# Nanobody design against a phage tail assembly protein

The target was a phage tail assembly protein from Gammaproteobacteria: MTQATQDTSEPTLPKWLKLVDESVTVTLKYPTLISGVLTDSLTMRAPSLKDWRASKIAGNGDYEKQELSLFGSLTGLSEVELLTLKFKDYQRLTAGYFRLVEEDDV

The starting nanobody, numbered sequentially along its chain, was: AVQLQASGGGFVQPGGSLRLSCAASGFPVRPFKMGWFRQAPGKEREFVSYIDLVGGSTYYEDSVKGRFTISRDNSKNTVYLQMNSLRAEDTATYYCAASLSVFGFGDEKGYLYWGQGTQVTVSS

The two are predicted to dock like this:
């Protein structure tokens, strides 16, 4: 039996993260103008194998480029719009991503 | 500037224990993926352990599972690697590393910031 090494012990999600079916909704700490609309939350869908492969191609060995490409596809934001997010809010997206891909024994 | 400083290495008998520390300055460790890698003379640097960005989930290379524990103390801005039941094959220079990327956890290219190494020598 593979030992599950010290996993995160969060019994509940942070208040700014809602997991619904195969997506997460992240509440922004700093509402941000996106395409001229003041936005206070973002929704990220779960990545498919196709999403993953496309992001790997787009990244071409650059993990940050791969991430921006993938997150853009999953949120519907352009890379420029992602880069406009406050750093705290980008980290909220990262936490959401992990909830979509790491659930259970991984 | 972002800096990582690894310490706590030394000489130890097989079966002994050591605790490595990786102190960060210029950034808080909490939002970063933090990893430990090691390199024995004449070998490639290999993944040892990481602790993820936000949730604090931990992962280990198979050869160290059950013996090593990575942990994070955000109040001290430091990451630790508790190494128990040390073996001769654990002898290496140990490096800590950090990144914000969600990819490349076990790949040294997935880490942007690197500390200087600390030597661990396990011998009778």
């Amino acid at each position: 039996m593979t030992q599950a090494t010290q996993d995160t012990s969060e019994p509940t999600l942070p208040k700014w993260l809602k997991l619904v079916d195969e997506s997460v909704t992240v509440t922004l700490k700093y509402p941000t103008l996106i395409s001229g609309v003041l936005t206070d939350s973002l929704t990220m869908r779960a990545p498919s194998l196709k999403d993953w492969r496309a992001s790997k191609i787009a990244g071409n060995g650059d993990y940050e480029k791969q991430e921006l490409s993938l997150f853009g596809s999953l949120t519907g934001l352009s890379e420029v719009e992602l880069l406009t997010l406050k750093f705290k809010d980008y980290q909220r997206l990262t936490a959401g991503y992990f909830r979509l891909v790491e659930e259970d024994d991984v | 500037a972002v800096q990582l400083q690894a310490s706590g290495g030394g000489f130890v008998q097989p079966g002994g224990s050591l605790r490595l520390s990786c102190a960060a300055s210029g950034f808080p460790v909490r939002p970063f993926k933090m990893g430990w890698f090691r390199q024995a003379p004449g070998k490639e640097r290999e993944f040892v352990s990481y602790i993820d960005l936000v949730g604090g989930s931990t992962y280990y290379e198979d050869s160290v599972k059950g013996r090593f524990t990575i942990s994070r103390d955000n109040s001290k801005n430091t990451v630790y690697l508790q190494m128990n039941s040390l073996r001769a094959e654990d002898t290496a220079t140990y490096y800590c590393a950090a990144s914000l990327s969600v990819f490349g956890f076990g790949d040294e290219k997935g880490y942007l910031y690197w500390g200087q190494g600390t030597q661990v020598t396990v011998s009778s």

All structures and binding outcomes described here were computed, and none was measured.

## The CDR2 and CDR3 loops

The first candidate carried V102P in the binder's CDR3. The starting design, as yet the current lead, could not be placed reliably on the target, so its contacts were unknown. The V102P variant was predicted to bind less tightly. Its placement was also uncertain, though proline's rigidity or missing backbone NH may have mattered.

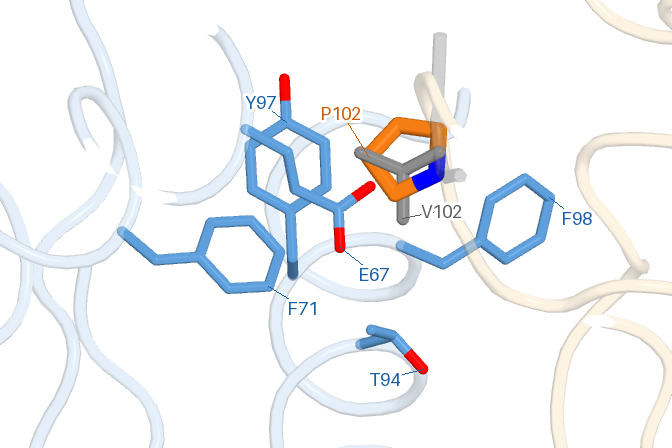
V102P is shown with target E67, F71, T94, Y97 and F98, with the old side chain gray, the new one orange and target residues blue. Each close-up shows one of several predicted models, with close polar atoms joined by dashes; some don't hold up in repeat predictions, and the text doesn't count them.

V102N exchanged the same valine for a polar amide. Relative to the current lead, predicted binding deteriorated. No dependable pose emerged, but both results fit a preference for valine's branched, nonpolar shape.

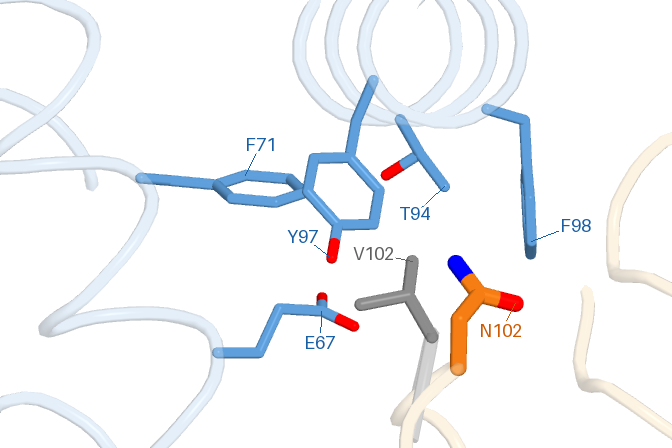
V102N is shown with target E67, F71, T94, Y97 and F98.

L53V shortened a CDR2 leucine whose partners were unknown. With this replacement, the binder was expected to track the current lead closely. Its position remained unresolved, and leucine stayed.

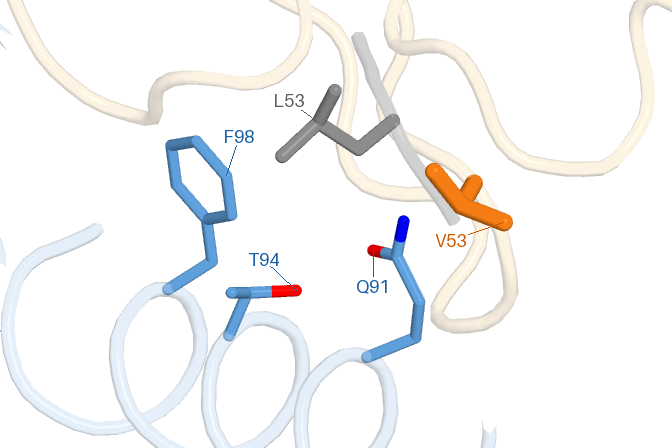
L53V is shown with target Q91, T94 and F98.

S101D and G110A added a negative charge and a methyl group at CDR3 positions without established contacts. The modelled complex was weaker than the current lead's. With no reliable structure and two simultaneous changes, neither could be singled out.

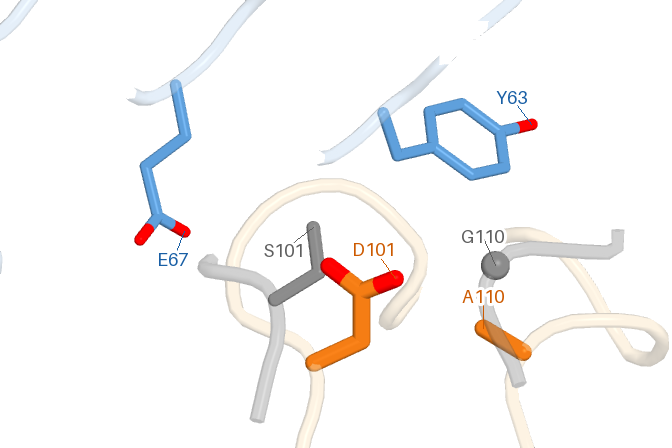
S101D and G110A are shown with target Y63 and E67.

G55L in CDR2 and G104W in CDR3 put large side chains on two glycines whose surroundings were uncertain. Computed binding fell relative to the current lead. This candidate also lacked a settled pose, leaving crowding or lost flexibility as guesses.

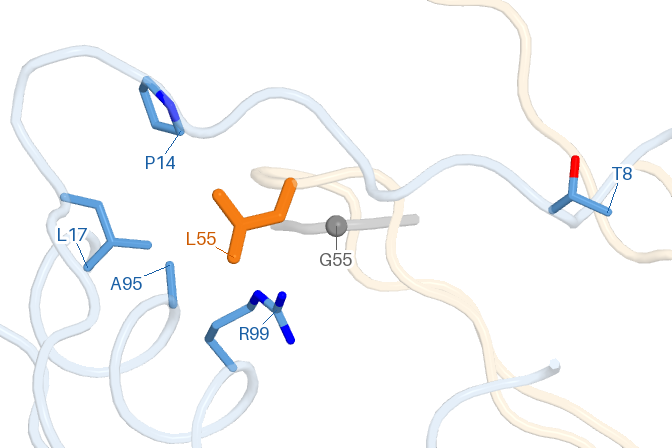
G55L is shown with target T8, P14, L17, A95 and R99.

G55Y changed only the CDR2 glycine. The resulting binder was expected to match the current lead, and was not kept. Although its contacts were unresolved, position 55 apparently tolerated at least one bulky residue.

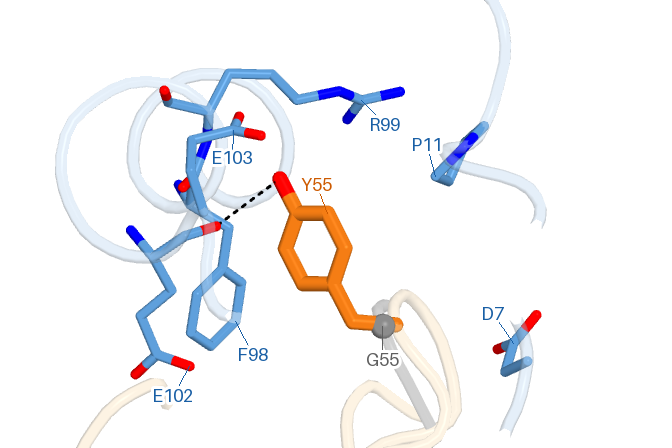
G55Y is shown with target F98, R99, E102 and E103, with the old binder laid onto the new pose.

Y59M swapped a CDR2 ring of unknown role for a flexible side chain. The variant was predicted to bind about as tightly as the current lead. Methionine made no consistent contact with the target, and tyrosine stayed.

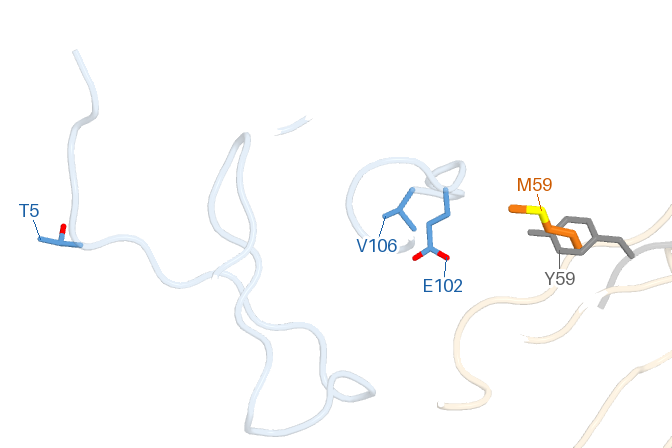
Y59M is shown with target T5, E102 and V106.

G104R gave the CDR3 glycine, still without known partners, a long, positive side chain. Against the current lead, predicted binding declined. No trustworthy pose explained this, but both candidates that enlarged position 104 had now lost ground.

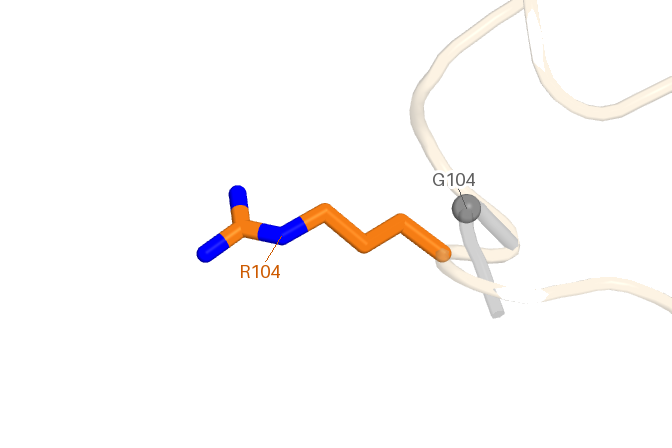
G104R is shown with the old binder laid onto the new pose and no target residue close enough to draw.

F103L replaced a CDR3 phenylalanine, whose contacts were likewise undefined, with a smaller hydrophobic residue. With leucine included, the binder was expected to outbind the current lead. A well-defined pose appeared, in which L103 nestled against target Q66, E67, L70 and Y97 and its backbone hydrogen-bonded to E67. Leucine probably fitted a space that suited the rigid ring poorly. This candidate became the current lead.

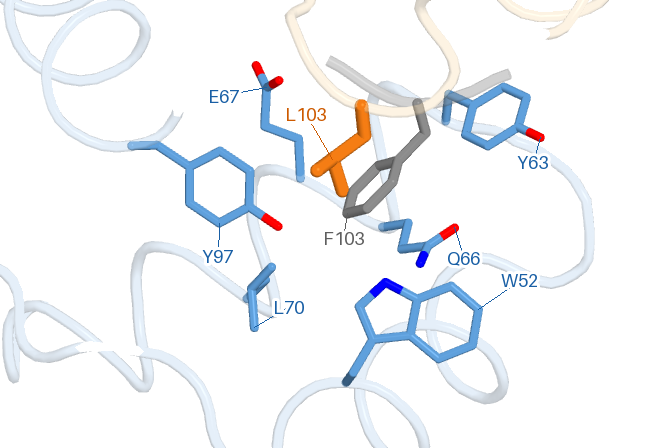
F103L is shown with target W52, Y63, Q66, E67, L70 and Y97.

The next candidate combined Y50L in CDR2 with L100V in CDR3. Y50 had rested on target F98, while L100 had only grazed target F87 and Q91. The complex was predicted to be weaker than the current lead's, and its pose became uncertain. Loss of aromatic packing was a plausible cause, but the replacements were not tested separately.

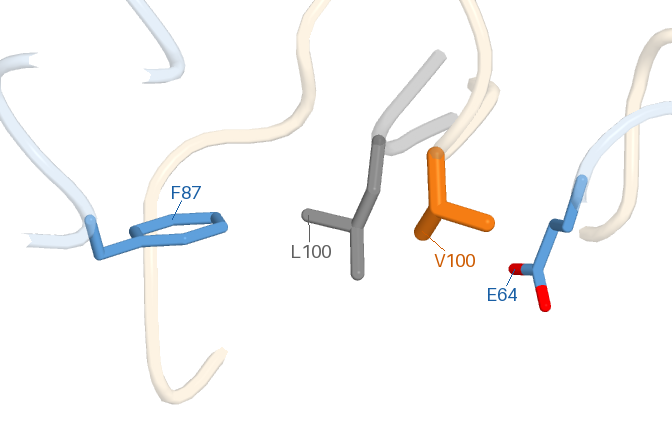
L100V is shown with target E64 and F87.

## CDR1 and its neighbouring loops

K33A truncated a CDR1 lysine that had hydrogen-bonded to target Q91 and T94 and lain against T94. Relative to the current lead, modelled binding deteriorated, and no clear pose remained. Alanine has neither lysine's reach nor its amino group, so it probably removed a polar anchor.

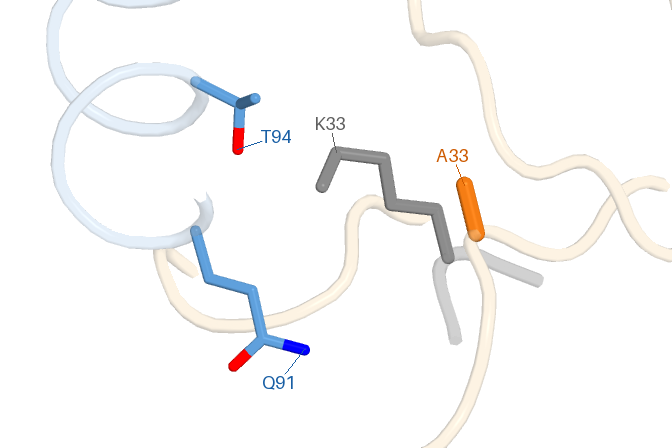
K33A is shown with target Q91 and T94.

R30K in CDR1 and G106R in CDR3 altered two residues that had no persistent target contact. Carrying both, the binder was expected to outbind the current lead. The pose shifted: R106 formed a salt bridge with target E102, binder F105 also met E102, and binder S57 gained a hydrogen bond to target E103. K30 still had no regular partner. Charge pairing may have helped, although neither replacement was isolated. Both were carried forward.

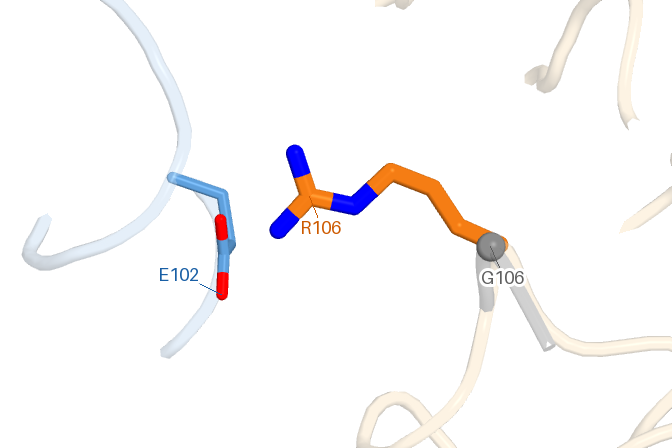
G106R is shown with target E102.

S57T added a methyl group to a CDR2 serine that had touched target F98 and R99 and hydrogen-bonded to target R99 and E103. The variant was predicted to bind about as tightly as the current lead. Threonine retained only the F98 contact, suggesting that those hydrogen bonds contributed little overall. Serine stayed.

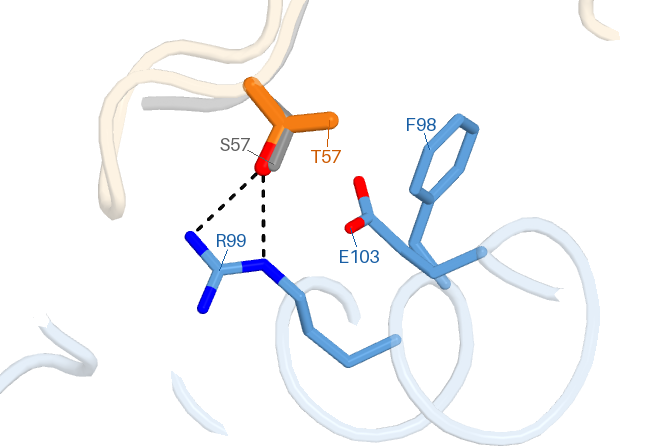
S57T is shown with target F98, R99 and E103.

## CDR3 along the target's helices

L103F restored phenylalanine where leucine had engaged target Q66, E67, L70 and Y97, with a backbone hydrogen bond to E67. Predicted binding fell far below that of the current lead. The binder could no longer be placed reliably, reinforcing the inference that this site needed the right shape as well as hydrophobicity.

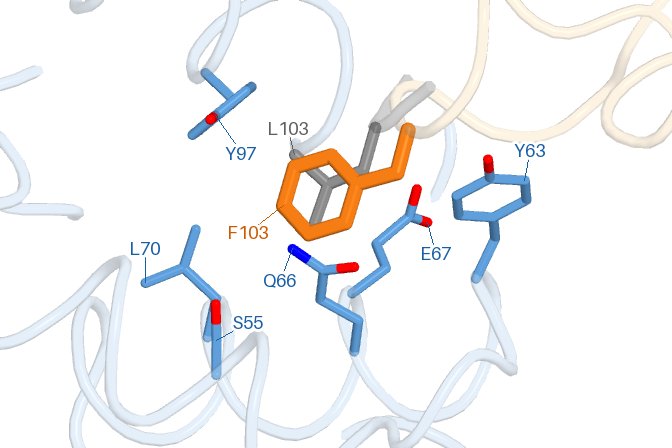
L103F is shown with target S55, Y63, Q66, E67, L70 and Y97.

L100F enlarged a leucine that had leaned on target F87 and made a backbone hydrogen bond to target Q91. With this replacement, the binder was expected to stay level with the current lead. Phenylalanine kept the F87 contact without the hydrogen bond, so this position seemed able to house a ring. It was not adopted.

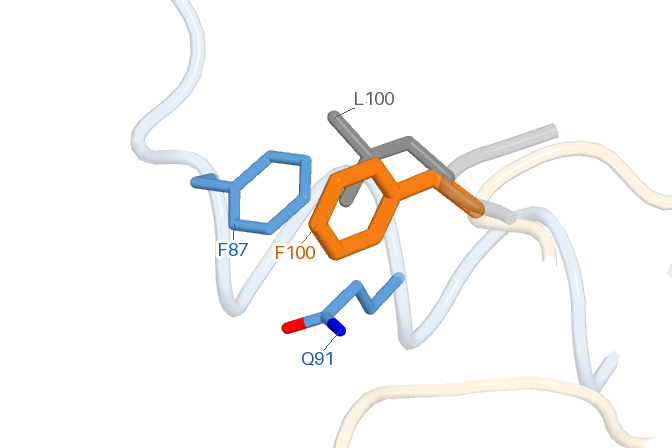
L100F is shown with target F87 and Q91.

S101K and D107I came together. S101 had brushed target E67, while D107 had lain against target Y63 and hydrogen-bonded to it. The modelled complex was less tight than the current lead's. K101 reached target Y63 and E64, and binder L103 gained target W52, but I107 touched Y63 without a hydrogen bond. That loss may have outweighed the added packing, though either replacement could have been responsible.

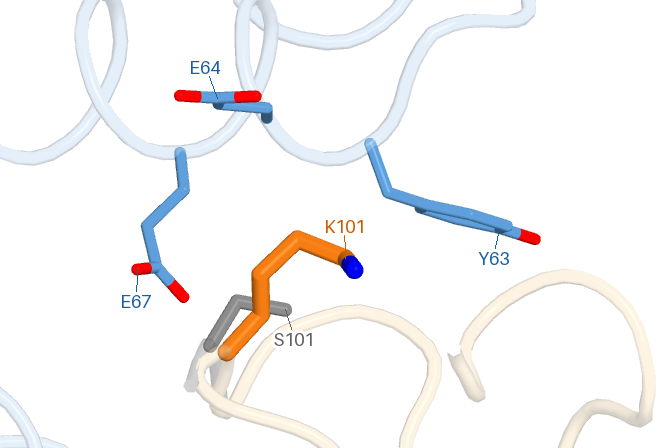
S101K is shown with target Y63, E64 and E67.

G104I placed a branched side chain where glycine had made glancing contact with target Y63. Relative to the current lead, computed binding deteriorated sharply, and the pose became unreliable. As with tryptophan and arginine here, the loop may have lacked room or needed a backbone conformation that favours glycine.

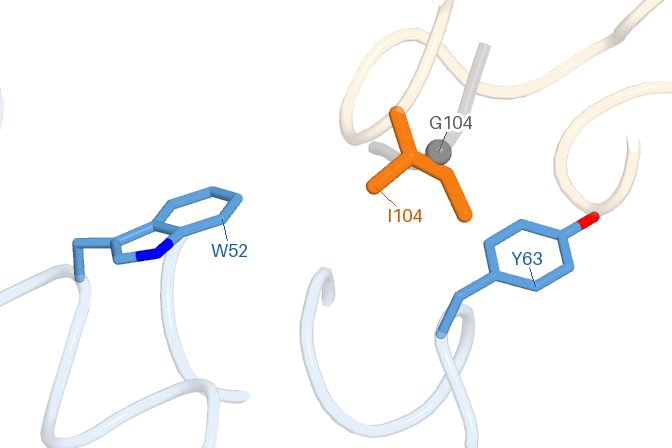
G104I is shown with target W52 and Y63.

## Around target Q91 and E67

L53S put a small polar residue in CDR2, where leucine had sat against target Q91 and A95. With serine included, the binder was expected to outbind the current lead by a wide margin. S53 hydrogen-bonded to Q91, and binder V54 settled against the same glutamine. Hydrogen bonds from binder S57 to target E103 and from the binder's L100 backbone to Q91 disappeared. Valine had been neutral here, albeit in the starting design, so the hydroxyl probably mattered beyond the reduction in size. This candidate became the current lead.

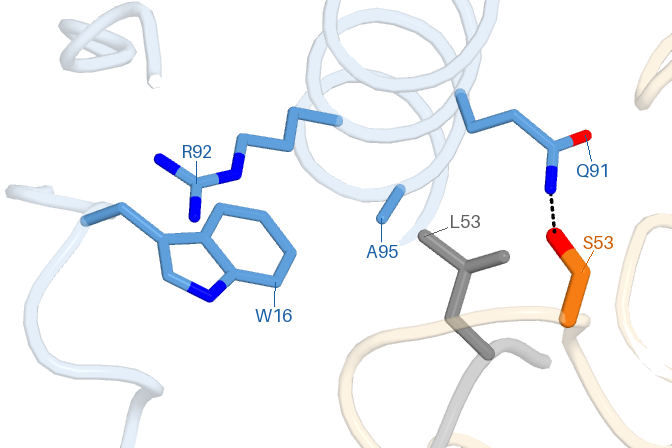
L53S is shown with target W16, Q91, R92 and A95.

S101Y enlarged a CDR3 serine that had lightly touched target Y63, E64 and E67. The variant was predicted to bind about as tightly as the current lead. Tyrosine hydrogen-bonded to E64 and lay along E64 and E67, while binder V102 gained contact with target F71. The contacts did not explain the lack of benefit, and serine stayed.

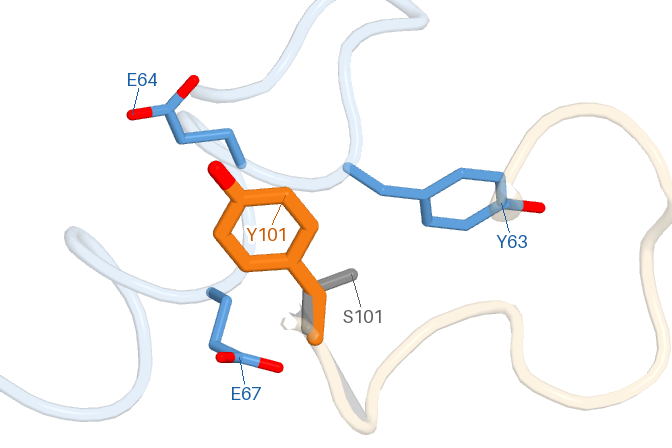
S101Y is shown with target Y63, E64 and E67.

## The whole interface

The best design carried R30K, L53S, F103L and G106R, and was predicted to bind far better than the start, with a well-defined interface: AVQLQASGGGFVQPGGSLRLSCAASGFPVKPFKMGWFRQAPGKEREFVSYIDSVGGSTYYEDSVKGRFTISRDNSKNTVYLQMNSLRAEDTATYYCAASLSVLGFRDEKGYLYWGQGTQVTVSS

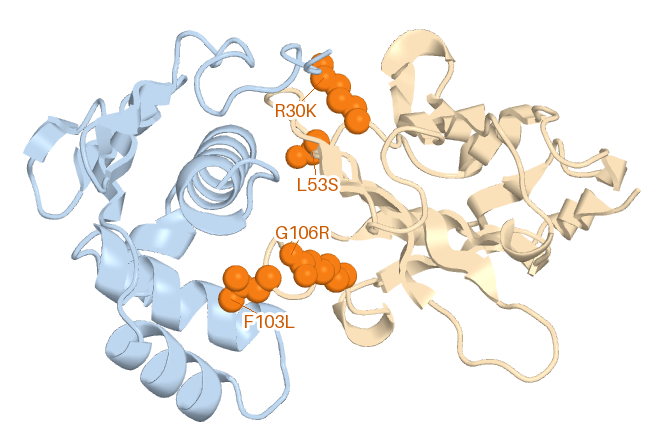
The final complex is shown with the target pale blue, the binder pale orange and side chains that differ from the start as orange spheres.

In CDR3, the predictions favoured leucine at 103, set against target Q66, E67, L70 and Y97, with glycine at 104. Binder V102 supplied a compact nonpolar side chain against target T94, Y97 and F98, and the backbones of V102 and L103 both hydrogen-bonded to target E67.

Around this core, they favoured hydrogen-bonding side chains: serine at binder position 53 for target Q91, and lysine at 33 for target T94. Support for an aromatic Y50 on target F98, a polar D107 at target Y63 and a positive R106 came only from paired replacements. The R106 salt bridge was not among the final model's contacts, and binder K30 lay near the like charge of target K88, so those two choices remained less certain.

The predictions argued against phenylalanine at binder position 103, bulk at 104, proline or asparagine at 102, and alanine at 33. Extra contacts alone, as with tyrosine at 101, did not improve predicted binding.